How can a helical binder grip a site made mostly of loops, where exposed backbone and a tryptophan lie among several arginines? That is the problem posed by the phosphohistidine phosphatase SixA from Pseudomonadota, approached here with an 88-residue minibinder. All structures and binding outcomes below are computed, not measured.

Target sequence: MILTIWRHGQAGWAASDRRRELTDRGTDDIGFACPQFHAACEARQLPPPDLILHSPWLRTTQTAGILASAFTHAQLRSHPALQPGSRPPQVDILLESLLSGQDCPRHLLLVSHQPLVSQLVERYLGEPGQVPVLSPGALATLELEAVGPGVGRLLFWAMPPEYETSI

Starting binder, the first running best: SAERERIKAEIERLADEGWREFRRLKRENRGNPELYGLFSYIEDYYGDIRLLLANPNPDIAYLKRDFADFRAGLERLRREIAALAAAQ

The predicted pose of the binder on its target:
Amino acid sequence: MILTIWRHGQAGWAASDRRRELTDRGTDDIGFACPQFHAACEARQLPPPDLILHSPWLRTTQTAGILASAFTHAQLRSHPALQPGSRPPQVDILLESLLSGQDCPRHLLLVSHQPLVSQLVERYLGEPGQVPVLSPGALATLELEAVGPGVGRLLFWAMPPEYETSI
Amino acid sequence: SAERERIKAEIERLADEGWREFRRLKRENRGNPELYGLFSYIEDYYGDIRLLLANPNPDIAYLKRDFADFRAGLERLRREIAALAAAQ
Repeated sequence: MILTIWRHGQAGWAASDRRRELTDRGTDDIGFACPQFHAACEARQLPPPDLILHSPWLRTTQTAGILASAFTHAQLRSHPALQPGSRPPQVDILLESLLSGQDCPRHLLLVSHQPLVSQLVERYLGEPGQVPVLSPGALATLELEAVGPGVGRLLFWAMPPEYETSI
Repeated sequence: SAERERIKAEIERLADEGWREFRRLKRENRGNPELYGLFSYIEDYYGDIRLLLANPNPDIAYLKRDFADFRAGLERLRREIAALAAAQ
């Protein structure tokens, strides 16, 4: 399974954390990222995302919505394991369910928050330092054959503003 | 390059001063859920300033804008805390 871990775009303030929305820059970054990410997948002969899961918070919903508009064949759903305060073991359970299930996606895309997004990247790669701490709108794409620490392989990561892919 | 390093050093000093104040204000106001969006905002922008400062060649325009937004968040937090105290 291909796994992409994506931190929501830059967000403004609101009285409630759940209601914080993407800024214009956050929106523009994700919009620009879509063709860059598509090209990075094509260059590596990876399938496009076919399942997008996102935190139910507004900034992650908006980020996932922009991605879904670019990858129109992907199913789009919220999942509570991706919300603020969630920890990697909760995501492990989600991934195990998908890998063992009848509907295992070829390319799963997760939209979530710090610190979880960088914790997941480091967990599945098994060591820190392969990917910088994910800035707003940044992503990392991994290959996973199983769920657990150090069982994944880094394919690339990218960040605004240029979204040049790196390994 | 010398100007870039001066800007980075000044922003680092001021952001870290603001961060220390923020941590104190957050501790004192943890019981006020009306402030949680502002806490999250300030935390995100400070973290992003730290990422840009760790980059050997950061986009200075990005750094300046994130710093300005961080400072605006702190100013808003001070005003909201004062408003909550006045309403009690």

## Variant 1

Q: What does Arg78→Asn do in the binder's third helix?

A: It is predicted to be harmless. Neither side chain keeps a steady contact with SixA, and the starting design remains the running best.

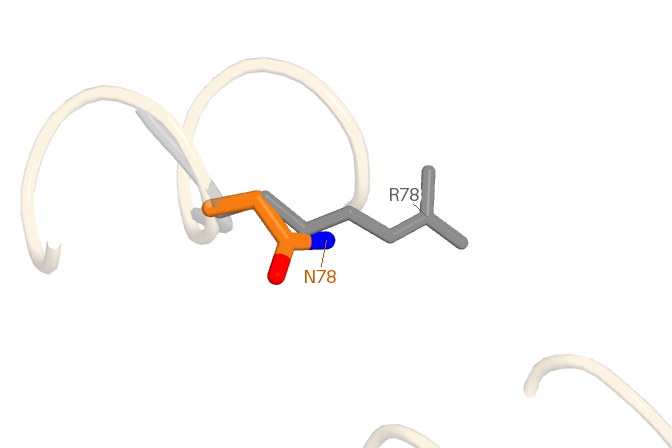
Arg78→Asn, with no target residue near enough to draw; close-ups show old side chains gray, new ones orange and target residues blue. Throughout, dashed lines are the polar contacts of just the one model drawn; some don't hold up in repeat predictions, and the text doesn't count them.

## Variant 2

Q: How does Leu51→Ile fare in the second helix?

A: It comes out ahead in the prediction and becomes the running best. Both residues rest against target Val133 and Ser135, but isoleucine branches nearer the backbone and may fit better. Elsewhere, binder Tyr45 gains a hydrogen bond to target Gln10, while binder Asp59 approaches the like-charged target Glu162.

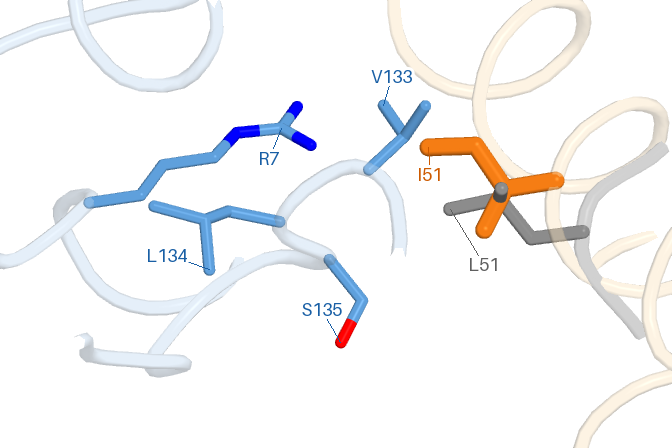
Leu51→Ile beside target Arg7, Val133, Leu134 and Ser135.

## Variant 3

Q: What follows from Arg76→Ala in the third helix?

A: The replacement is predicted to be tolerated, but is not kept. Alanine still lies against target Trp13, suggesting that arginine's length and charge add little here.

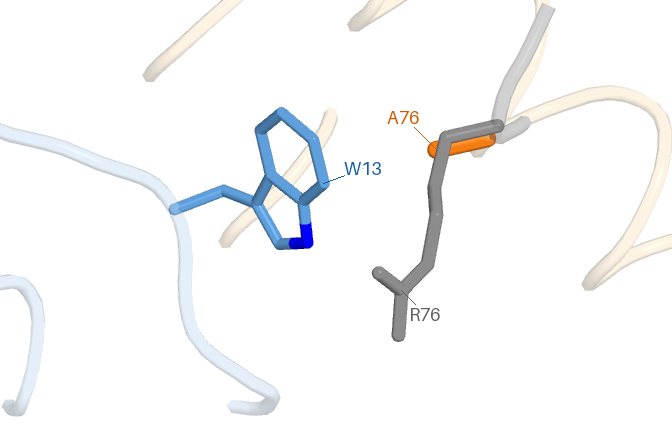
Arg76→Ala beside target Trp13.

## Variant 4

Q: What happens when Tyr45→Val and Ile51→Leu are combined in the second helix?

A: The modelled interface deteriorates sharply. Binder Tyr45 lay against target Gln10 and hydrogen-bonded to it and to the Ala11 backbone; valine makes no lasting contact. Leu51 keeps target Val133 but loses Ser135, and binder Asp66 loses its hydrogen bond to Gln10. Neither replacement can be assigned the whole loss.

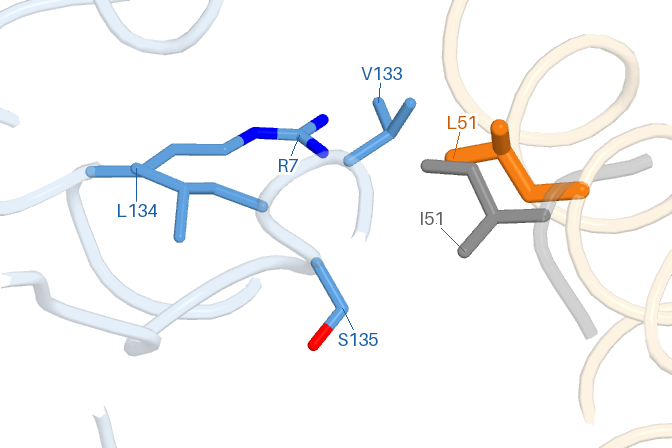
Ile51→Leu beside target Arg7, Val133, Leu134 and Ser135.

## Variant 5

Q: What is the effect of Tyr36→Trp in the second helix?

A: The variant comes out behind in the prediction. Either ring only grazes target Ala15, so the contacts do not explain the decline.

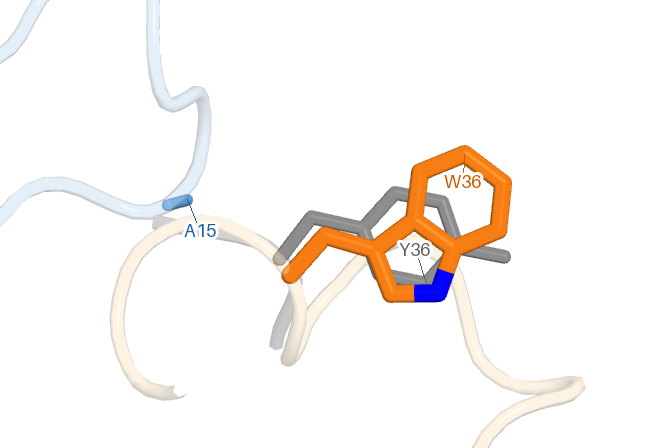
Tyr36→Trp near target Ala15.

## Variant 6

Q: How does the second helix take Tyr41→Asp?

A: This is predicted to be very damaging, and no reliable binding arrangement emerges. The tyrosine ring lay against target Gly12 and Trp13. Glycine leaves its backbone open to a flat ring, a fit that short, charged aspartate probably cannot reproduce.

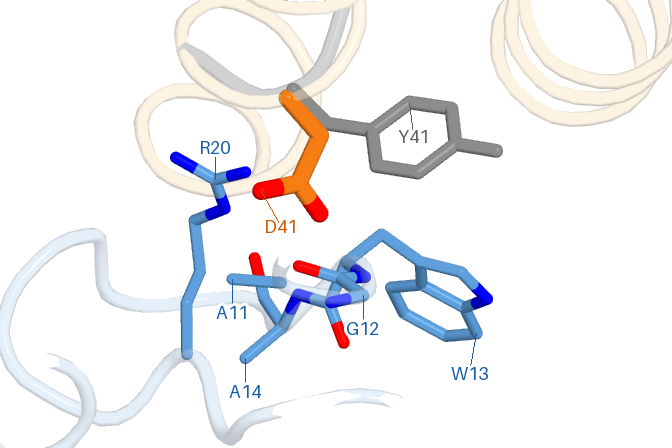
Tyr41→Asp laid onto the earlier design's pose, with target Ala11, Gly12, Trp13, Ala14 and Arg20.

## Variant 7

Q: What about Ser40→Pro, one position earlier?

A: It is predicted to be severely harmful, leaving the binder's placement uncertain. Serine nestled against target Asp17 and hydrogen-bonded to Asp17 and Arg20. Proline has no hydroxyl for these bonds and may also distort the helix.

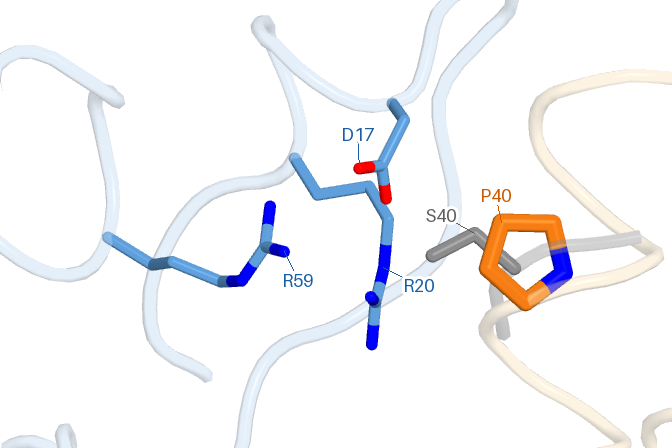
Ser40→Pro with target Asp17, Arg20 and Arg59.

## Variant 8

Q: Where does Tyr45→His leave the design?

A: It comes out far behind in the prediction. Histidine merely brushes target Gln10 and Ala11, perhaps being too short to make tyrosine's hydrogen bonds. Binder Asp66 also loses its hydrogen bond to target Gln10 and its salt bridge to target Arg25, so the harm may reflect a wider rearrangement.

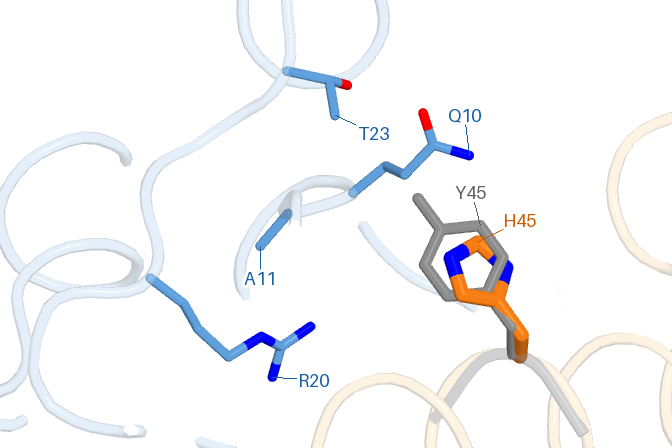
Tyr45→His with target Gln10, Ala11, Arg20 and Thr23.

## Variant 9

Q: What does Pro33→Glu bring to the second helix?

A: The modelled interface improves, giving a new running best. Both residues scarcely reach target Ala15, so direct contact offers no explanation. Binder Asp59 is no longer close to target Glu162, which may ease repulsion, and added negative charge may suit this arginine-rich site.

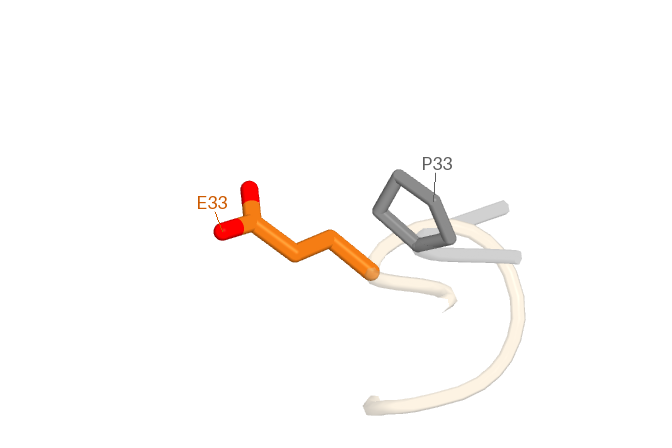
Pro33→Glu, with no target residue within drawing range.

## Variant 10

Q: How does Tyr41→Trp compare with the running best?

A: It falls far behind in the prediction, without a trustworthy pose. Tryptophan is aromatic too, but its larger ring system may not fit where tyrosine meets target Gly12 and Trp13.

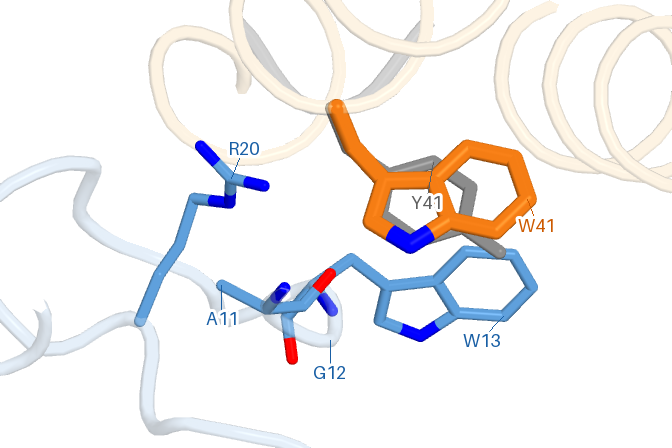
Tyr41→Trp with target Ala11, Gly12, Trp13 and Arg20.

## Variant 11

Q: What comes of pairing Tyr36→Asp with Pro58→Ala, in the loop after the second helix?

A: The pair is predicted to be advantageous, and both replacements enter the running best. Position 36 only skims target Ala15 and Asp17 before and after, and position 58 has no steady target contact either way. The contacts leave the gain unexplained, and neither replacement can be credited alone.

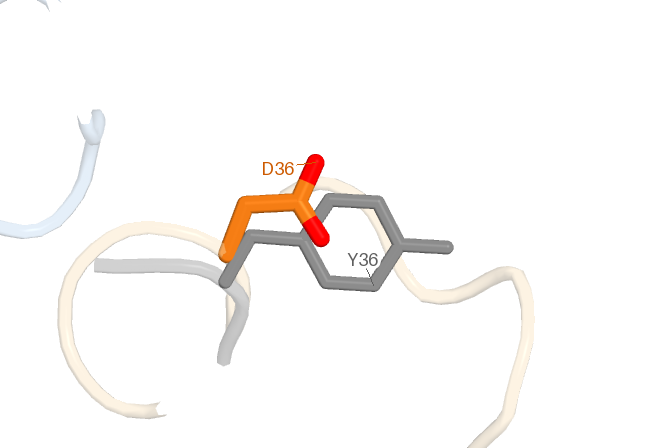
Tyr36→Asp, with no target residue close enough to show.

## Variant 12

Q: What does Asn29→Gly do in the first helix?

A: The modelled interface deteriorates greatly, although neither residue holds a contact with SixA. Binder Glu33 now meets target Ser16, but two hydrogen bonds to the target backbone disappear: binder Gly37 to Ala15 and binder Tyr45 to Ala11. Flexible glycine may loosen the helix end and shift the binding helix that follows.

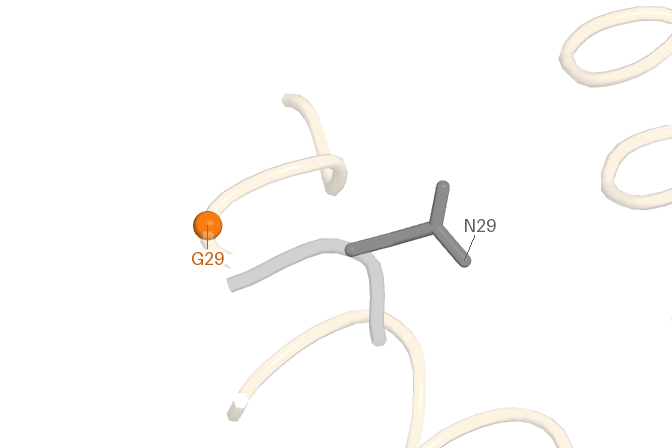
Asn29→Gly, with the old binder laid onto the new pose and no target residue near enough to draw.

## Variant 13

Q: How does Tyr41→Trp fare now that the binder carries Asp36 and Ala58?

A: It is again predicted to be highly damaging. This time tryptophan settles against target Trp13 but loses tyrosine's contact with Gly12, supporting the inference that ring shape matters here.

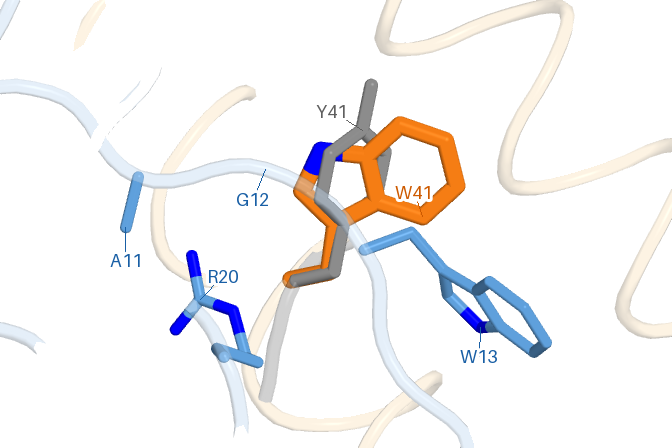
Tyr41→Trp beside target Ala11, Gly12, Trp13 and Arg20.

## Variant 14

Q: What is the result of Asn57→Gln in the loop between the second and third helices?

A: The modelled interface is essentially unchanged, and the running best stands. Neither amide engages the target steadily.

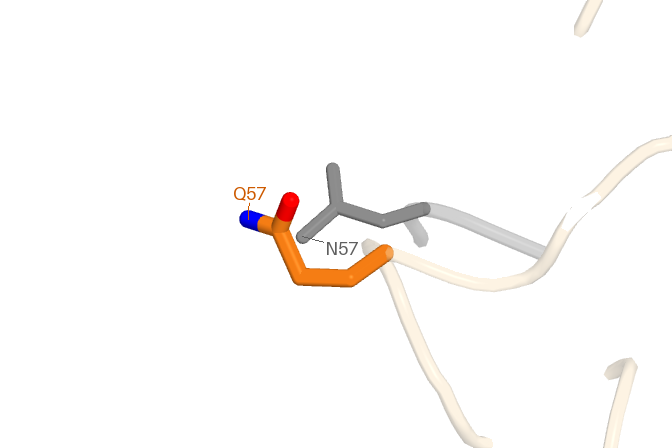
Asn57→Gln, with no target residue in drawing range.

## Variant 15

Q: What happens when Tyr45→Val is joined by Tyr62→Gln in the third helix?

A: Together they are predicted to be tolerated, though they are not carried forward. Valine gives up tyrosine's contacts with target Gln10 and Ala11, glutamine barely reaches target Arg25 where Tyr62 lay against it, and binder Asp66 loses its bonds to Gln10 and Arg25. These losses do not explain the level result. Since both the background and the accompanying replacement differ from variant 4, the need for Tyr45 may depend on context.

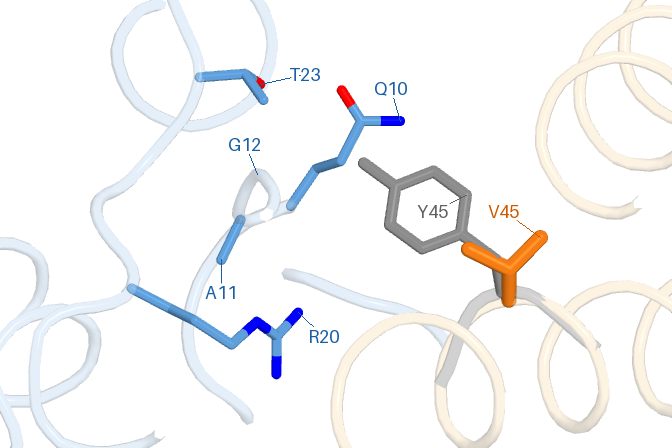
Tyr45→Val with target Gln10, Ala11, Gly12, Arg20 and Thr23.

## Variant 16

Q: How do Tyr41→Trp and Asn57→Gln behave together?

A: The combination is predicted to be very harmful. Trp41 again touches target Trp13 without Gly12, while position 57 still makes no steady contact. Variants 13 and 14 test each separately and point to tryptophan as the cause.

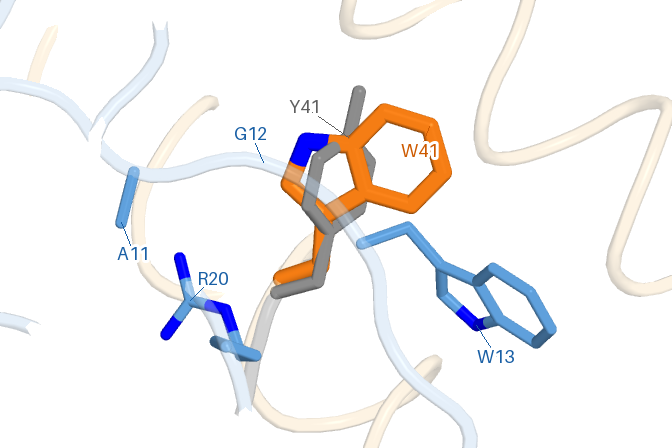
Tyr41→Trp next to target Ala11, Gly12, Trp13 and Arg20.

## What SixA asks of a binder

The overall best is variant 11, carrying Pro33→Glu, Tyr36→Asp, Leu51→Ile and Pro58→Ala. It comes out far ahead of the start in the prediction, with a confidently modelled interface.

Final binder: SAERERIKAEIERLADEGWREFRRLKRENRGNEELDGLFSYIEDYYGDIRILLANPNADIAYLKRDFADFRAGLERLRREIAALAAAQ

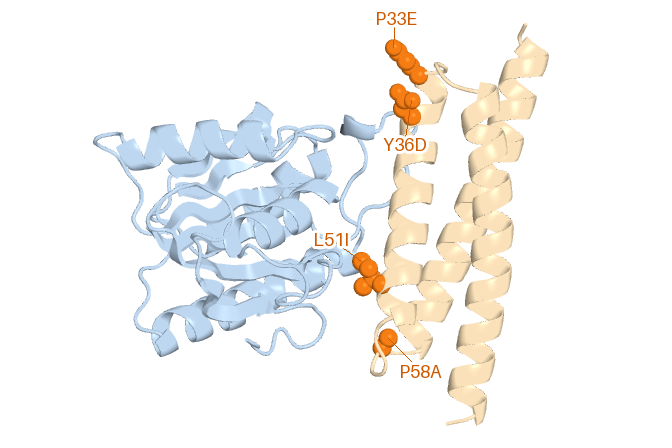
The final complex, with the target pale blue, the binder pale orange and side chains that differ from the start as orange spheres.

The predictions favor an interface carried by the binder's second helix: tyrosine at 41 against target Gly12 and Trp13, a small hydrogen-bonding serine at 40 for target Asp17 and Arg20, and isoleucine at 51 against target Val133 and Ser135. Tyrosine at 45, reaching target Gln10 and the Ala11 backbone, is the safer choice, although one valine-containing variant holds level.

Other modelled contacts are never tested by replacement. Binder Asp44, Asp48 and Asp66 form salt bridges with target Arg20, Arg7 and Arg25 respectively, binder Leu38 rests on target Trp13, and binder Gly37 bonds backbone to backbone with target Ala15.

Binder positions 57, 76 and 78 accept the replacements tried, and the edge of the interface accommodates acidic residues at 33 and 36. The predictions argue against aspartate or tryptophan at 41, proline at 40, histidine at 45, tryptophan at 36 and glycine at 29, even though that last position has no steady contact with the target.